Researcher: A tryptophan in a loop near the C-terminus stands out at this site on Bgt-51175, a protein from the powdery mildew fungus Blumeria graminis.

The target sequence is: MKLFTVANTTLLLSISVPVTSSSIQPRAGQQLAVPYQTDSFFVYCRDGAEYNSDYLRALVKHGVDLLNSNHPQIIYVTEFSYTMWGPYYGKPINDSNYVVFTYDGYYVGVISRVLLVHGEQMVPCWYGNAL

The starting minibinder, 94 residues long, is: MQNLEGLSLQEQARVYARDIDKKLKVLMLKIYVLGLAEMDYANHAKKNGGASEEDKEKYRKYVEKTLKEIKDLSEETVETIDGYEETLLKIAAQ

Predicted structure:
């Protein structure tokens, strides 16, 4: 009796509280925030990788050089809008993670390429809490 | 997790808190992607009148691997929380 009542309440709360994954995937028209150029931060990705801001900005500098030389590892990133102007480019960090930047050398984000059964999808990585 | 050797108790507490924050966010990302994988599998099966045996096997392996990662990381997170608790109680005792 009590278990049945608790299960109904929990199910209704779960259904009626749209725990949207908007914190993971932005809604249509929503822009991903870009840290200030001087901010210190960390990024955590699905594979457990962690990147600090200094490391990411160094990768962006290298990414711009590769972009300017038309290196084939640089990709065009169209899956997201950011609070900084595009176009956006991606440089691989590892097999799945990309640092995202503008041609002017501004860092804008980190994303993960996730392989699914029948395709792939880009998923933004998360910023760590200030502690 | 960062090495705790030589850190004050307050510094150790911050290392624990940061590692817990990291682990929780990585867990959420793994759960989210598992949901994406389920939707991808279901949509493809619907479009093609069913899933091939190859697709079923790929999906099964993906689910098993990802759930094992989630379970293992959850256990590590509990261990990290235990360490955080011990550190905070030492601070309270000062």
């Amino acid at each position: 009796m009590k278990l049945f009542t608790v299960a109904n309440t929990t199910l209704l709360l779960s259904i009626s509280v749209p725990v949207t994954s908007s914190s993971i995937q932005p809604r249509a028209g929503q822009q991903l925030a870009v840290p200030y150029q001087t901010d210190s931060f960390f990024v955590y990705c699905r594979d457990g990788a962690e990147y600090n801001s200094d490391y990411l900005r160094a990768l962006v500098k290298h990414g711009v050089d590769l972009l300017n030389s038309n290196h084939p590892q640089i990709i065009y990133v169209t899956e997201f809008s950011y609070t900084m102007w595009g176009p956006y480019y991606g440089k691989p960090i590892n097999d799945s993670n990309y640092v995202v930047f503008t041609y002017d050398g501004y860092y804008v984000g980190v994303i993960s390429r996730v392989l699914l059964v029948h395709g792939e999808q880009m998923v933004p990585c998360w910023y760590g809490n200030a502690l | 997790m960062q090495n705790l050797e030589g850190l004050s108790l307050q510094e150790q507490a911050r290392v624990y808190a940061r590692d817990i924050d990291k682990k929780l966010k990585v867990l959420m990302l793994k759960i989210y992607v598992l949901g994406l994988a389920e939707m991808d599998y279901a949509n493809h099966a619907k479009k093609n009148g069913g899933a091939s045996e190859e697709d079923k096997e790929k999906y099964r392996k993906y689910v098993e691997k990802t759930l094992k990662e989630i379970k293992d990381l959850s256990e590590e997170t509990v261990e990290t929380i235990d360490g955080y608790e011990e550190t905070l109680l030492k601070i309270a005792a000062q």

How do they meet?

Modeller: The binder's first helix runs across that tryptophan, the target's W126, reaching from E50 and N129 at one end to the L116–H118 loop at the other. The second helix also touches that loop. All structures and outcomes here come from computation, not experiment.

Researcher: Would L36→F, in the binder's first helix, be a step backward?

Modeller: Yes, predicted binding worsens. Leucine rests against the target's Q121, and phenylalanine also reaches Q25, L116 and V123. The wider contact brings no benefit, perhaps because the rigid ring fits awkwardly. Leucine stays.

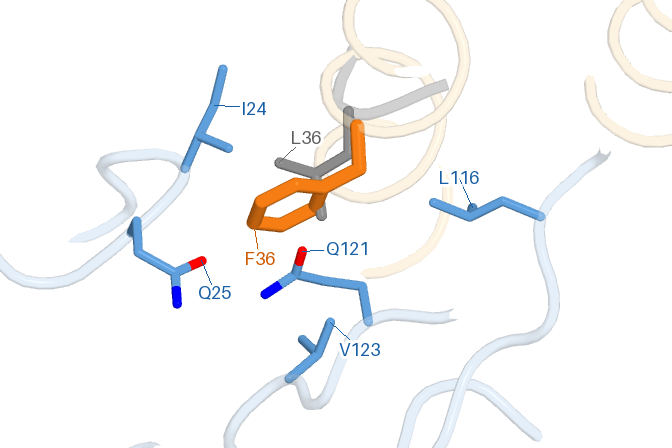
L36→F beside the target's Q25, L116, Q121 and V123, with the old side chain gray, the new one orange and target residues blue. Each close-up shows one of several predicted models, with close polar atoms joined by dashes; the discussion ignores those that don't recur across predictions.

Researcher: Should K25→L go into the affinity-maturation round?

Modeller: No, it is predicted to undermine binding severely. The binder's lysine lies against the target's Y44 and W126 while hydrogen-bonding to N129 and the Y127 backbone. Leucine keeps the aromatic contacts but cannot make those bonds, which probably explains the drop.

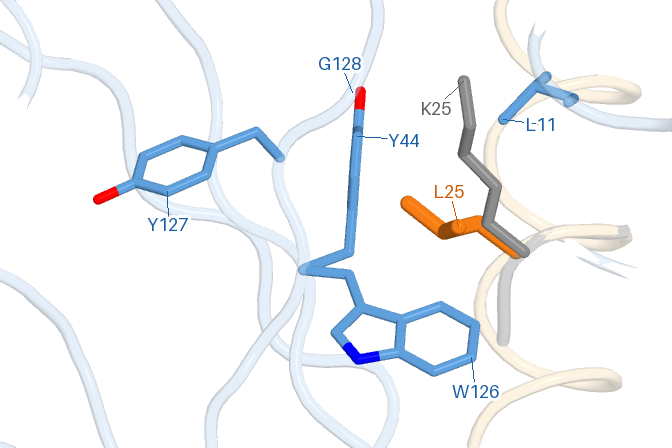
K25→L with the target's Y44, W126, Y127 and G128.

Researcher: Tell me what Y32→F does to affinity.

Modeller: It leaves predicted affinity about the same. The pose shifts, but either ring contacts the target's S21, I24, Q25 and V123, so the hydroxyl seems dispensable. With no gain, tyrosine stays.

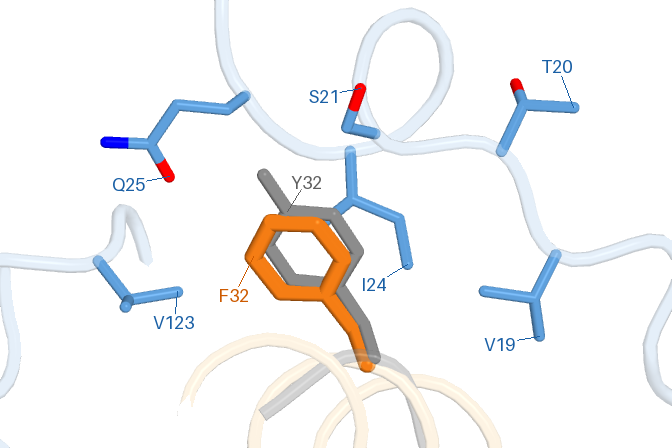
Y32→F with the target's S21, I24, Q25 and V123.

Researcher: Is K22→Y likely to hurt the interaction?

Modeller: Yes, it is predicted to hurt badly. The binder's lysine lies along the target's Y44, hydrogen-bonds to the G48 backbone and forms a salt bridge with E50. Tyrosine lacks the charge for that bridge, but this variant has no reliable pose, so its contacts are unknown.

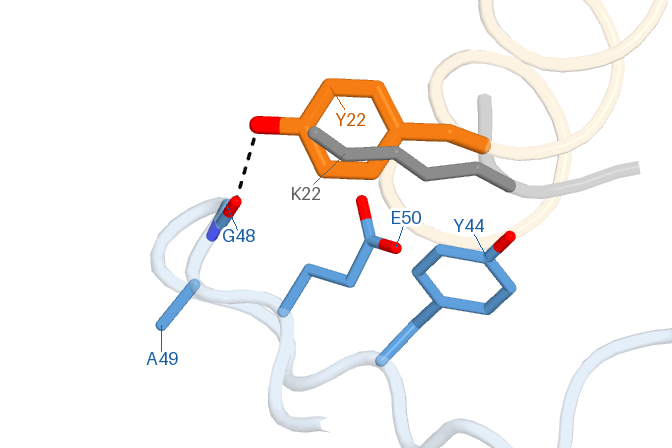
K22→Y with the target's Y44, G48 and E50.

Researcher: Would Y41→H set the binder back?

Modeller: No, it is a predicted step forward, and this variant becomes the current lead. Neither side chain touches the target consistently, so the effect may be indirect. The binder's L36 and Y62 gain contact with the target's L116, and Y62 bonds to the L115 backbone, while the binder's H44 and D55 lose their hydrogen bonds to H118.

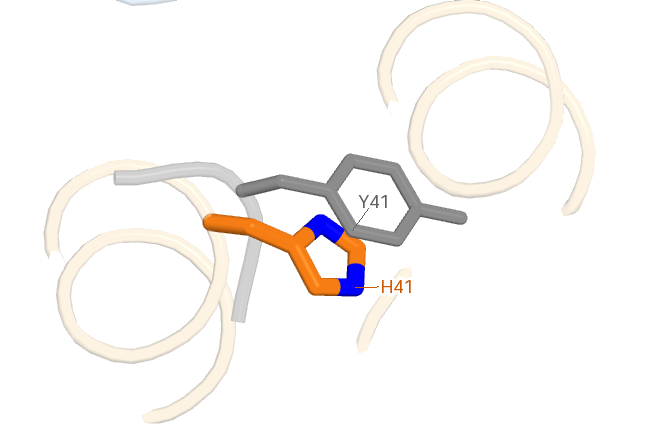
Y41→H, with no target residue close enough to be drawn.

Researcher: Does D40→E belong in the maturation round?

Modeller: It is optional, since predicted binding is essentially unaffected. The binder's aspartate contacts the target's L116 and H118 and hydrogen-bonds to the backbone of V117 and H118. The longer glutamate also reaches the G119 backbone, and the binder's H41 now bonds to H118. These additions yield no net gain, so the current lead stands.

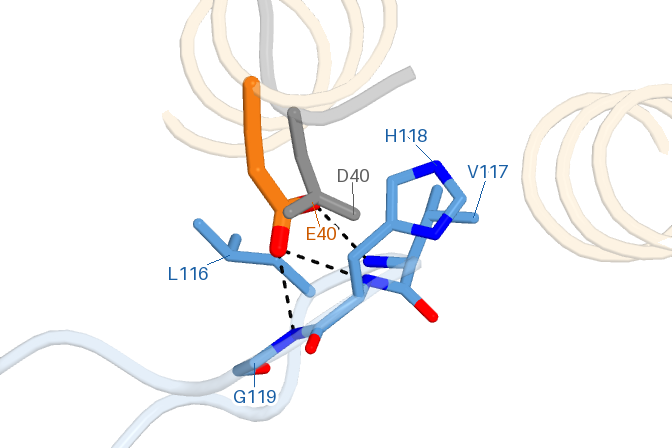
D40→E with the target's L116, V117, H118 and G119.

Researcher: What does A37→V do to affinity?

Modeller: Very little, by prediction. Alanine only grazes the target's L116. Valine packs against it, but the binder's L36 and Y62 lose their contact with that leucine. It looks like an even trade, and alanine is kept.

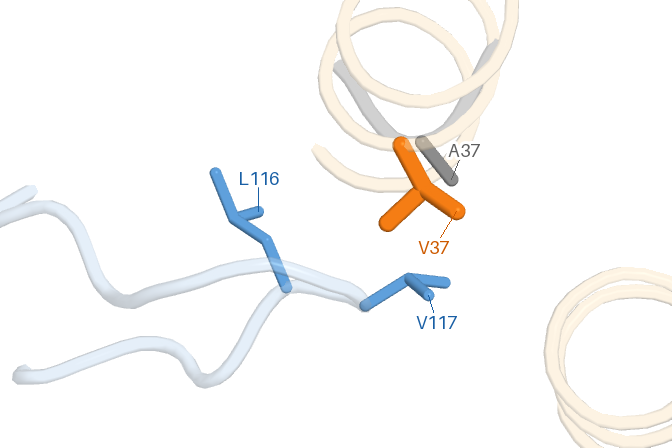
A37→V with the target's L116 and V117.

Researcher: Is D21→E likely to harm binding?

Modeller: Yes, the predicted loss is large. The binder's aspartate hydrogen-bonds to both the side chain and backbone of the target's N129. Glutamate merely brushes G128, and the binder's K25 loses its own bond to N129. The charge is unchanged, so the extra methylene probably puts the carboxylate out of register.

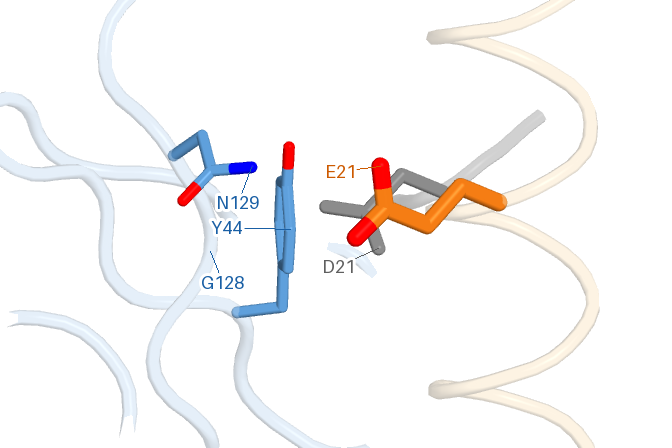
D21→E with the target's Y44, G128 and N129.

Researcher: Would Y62→F, in the second helix, be a step backward?

Modeller: Yes, modelled binding weakens. In the current lead, this tyrosine hydrogen-bonds to the target's L115 backbone and lies against L116 and V117. Phenylalanine only skims L115 and L116. The hydroxyl apparently holds the ring against the loop, unlike the one at binder position 32.

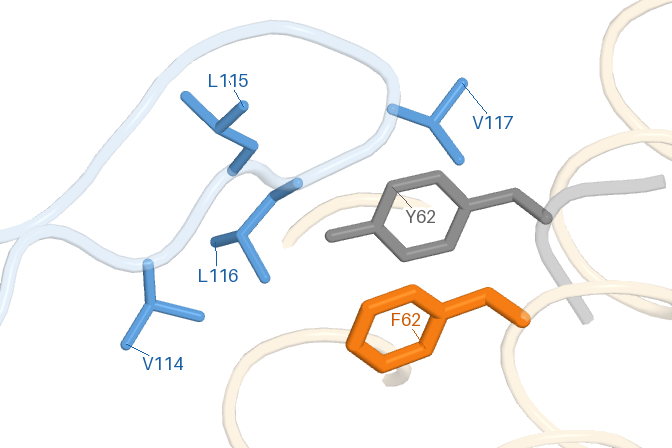
Y62→F with the target's L115, L116 and V117.

Researcher: Should A37→L be taken into maturation?

Modeller: It is optional, with predicted binding about level. Like valine, leucine makes fuller contact with the target's L116 than alanine does. However, the binder's L36 loses contact there and Y62 loses its bond to L115. Added bulk again seems to displace its neighbours' contacts, so alanine stays.

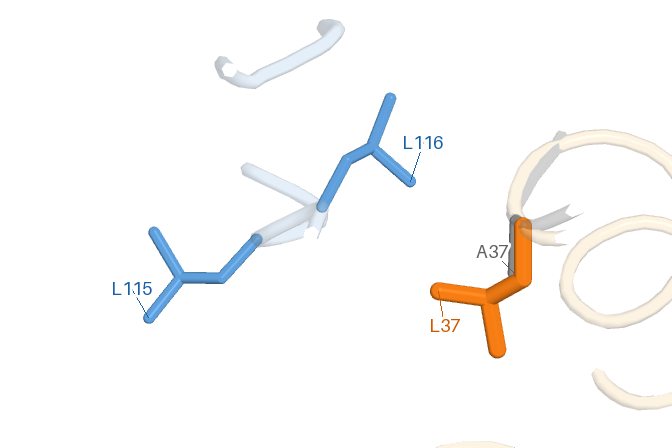
A37→L with the target's L115 and L116.

Researcher: Tell me how L36→Y affects affinity.

Modeller: It lowers predicted affinity. Tyrosine keeps leucine's contacts with the target's L116 and Q121, adds I24 and Q25, and bonds to the Q25 backbone. But the pose shifts, and the binder's Y32 leaves V123. Both aromatic substitutions here fare worse, suggesting that a ring is too bulky.

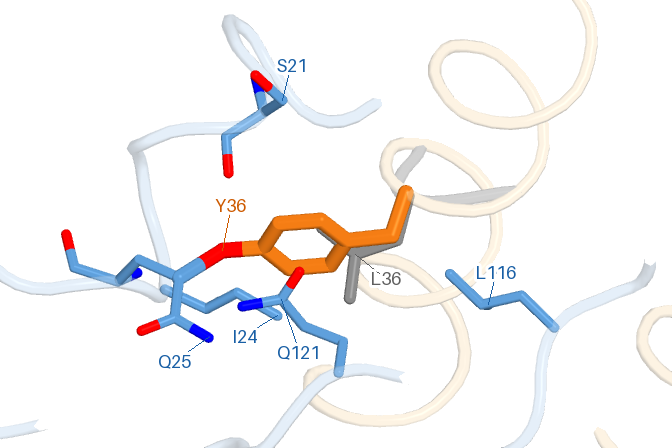
L36→Y with the target's I24, Q25, L116 and Q121.

Researcher: Is K22→P likely to hurt?

Modeller: Yes, severely, according to the prediction. Proline still touches the target's Y44, but the G48 hydrogen bond and E50 salt bridge disappear, and the binder's D21 lets go of N129. Proline may also distort the helix, since it lacks a backbone NH.

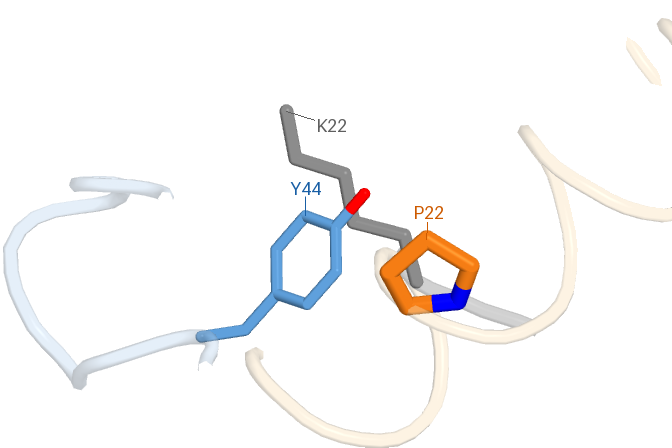
K22→P with the target's Y44.

Researcher: Would K22→Y be a step backward now that the current lead carries H41?

Modeller: Yes, predicted binding is again far worse. In a shifted pose, tyrosine hydrogen-bonds to the backbone of the target's C45 and G48, but lysine's contacts with Y44 and E50 are gone. As with proline, the binder's D21 loses N129, so lysine probably helps hold this whole polar cluster in place.

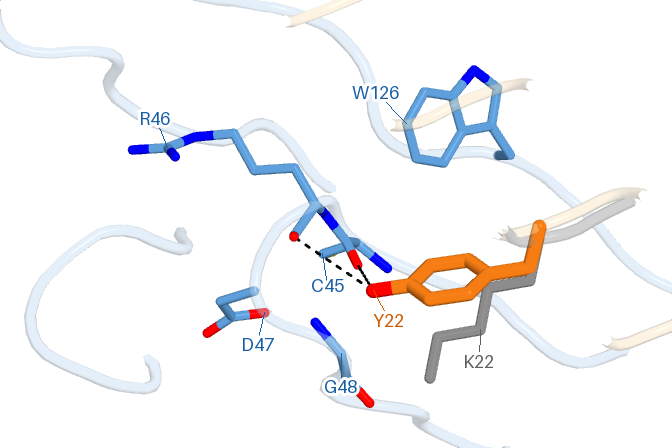
K22→Y with the target's C45, R46, G48 and W126.

Researcher: Should D40→N go into the maturation round?

Modeller: Yes, it is predicted to boost binding, and it joins H41 in the current lead. Asparagine keeps aspartate's contacts with the target's L116–H118 loop, including the backbone bonds. The binder's H41 gains a bond to H118, while L36 loses L116 and Q121. Glutamate also brought H41 to H118 without benefit, so the gain may come from the neutral amide, which is easier to bury than a carboxylate.

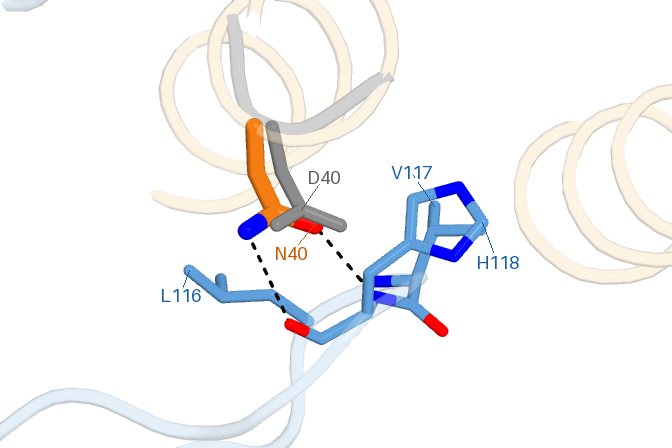
D40→N with the target's L116, V117 and H118.

Researcher: What does E75→A do to affinity?

Modeller: It leaves the prediction much as it was. Neither residue at this second-helix position has a lasting contact with the target. A new contact between the binder's I31 and the target's V19 makes no evident difference, and glutamate is retained.

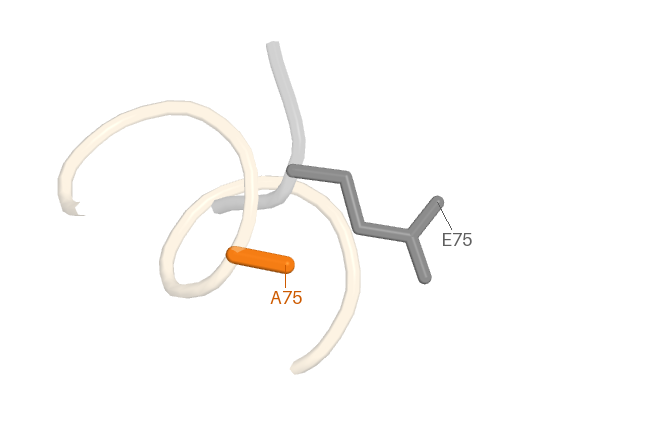
E75→A, with no target residue near enough to be drawn.

Researcher: Is T66→S likely to hurt the interaction?

Modeller: No, it is expected to help, and the current lead takes it on. Threonine and serine both make only glancing contact with the target's R46. Elsewhere, the binder's A37 settles against L116. Losing a methyl group might let the helices adjust, but the contacts do not really explain the gain.

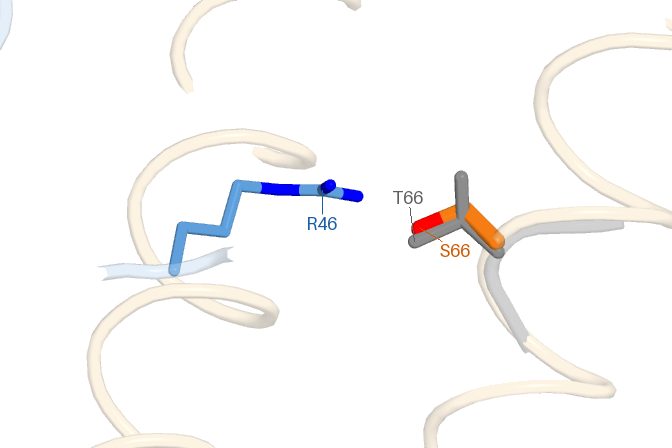
T66→S with the target's R46.

Researcher: Would R18→I be a step backward?

Modeller: No, in the prediction it is more like standing still. The binder's arginine lies against the target's F42 and forms a salt bridge with E50, whereas isoleucine contacts L131 instead. That hydrophobic contact may compensate, or the bridge may matter little while the binder's K22 can pair with E50. Arginine stays.

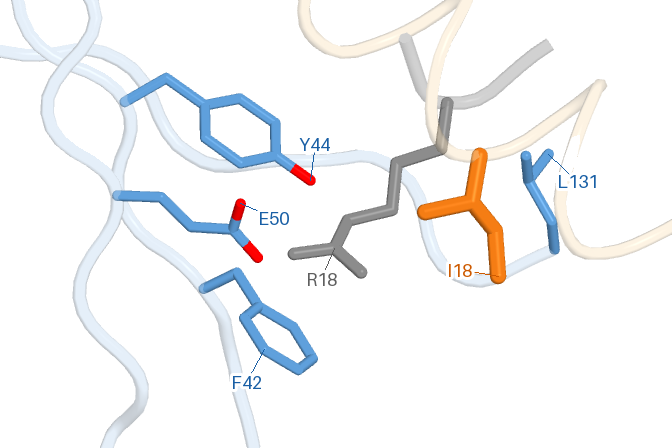
R18→I with the target's F42, Y44, E50 and L131.

Researcher: Which design comes out best overall?

Modeller: The one carrying Y41→H, D40→N and T66→S. Its predicted binding is far better than that of the starting design, and its interface is modelled with confidence.

Its sequence is: MQNLEGLSLQEQARVYARDIDKKLKVLMLKIYVLGLAEMNHANHAKKNGGASEEDKEKYRKYVEKSLKEIKDLSEETVETIDGYEETLLKIAAQ

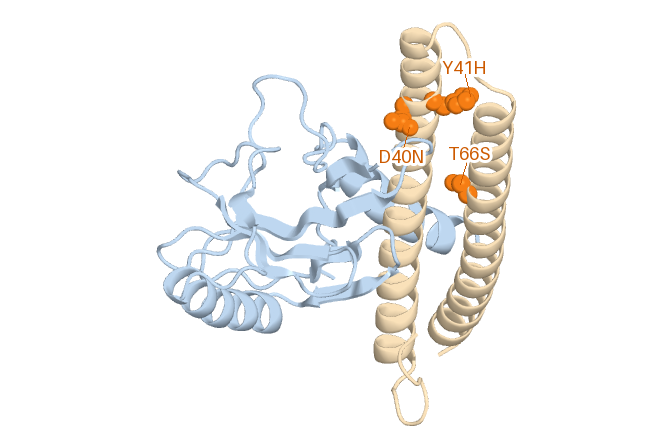
The final complex, with the target pale blue, the binder pale orange and the side chains that differ from the start as orange spheres.

Researcher: So what does this target want from a binder?

Modeller: The predictions favor a polar cluster on the first helix: a short aspartate at 21 for the target's N129, lysine at 22 for G48 and E50, and lysine at 25 along Y44 and W126. In the final model, K25 also lies against Y127 and G128, though without its earlier hydrogen bonds. The binder's M28, L29 and V33, none of them varied, supply hydrophobic contact across W126 and V114.

At the target's L116–H118 loop, the predictions favor a neutral amide at binder position 40, histidine at 41 and tyrosine at 62, whose hydroxyl reaches the L115 backbone. They also prefer serine to threonine at 66. Positions 18, 32, 37 and 75 tolerate the substitutions tried.

They argue against lengthening the acid at 21, replacing either key lysine, removing the hydroxyl at 62 or putting an aromatic ring at 36. Well-placed polar groups appear to count for more here than added bulk.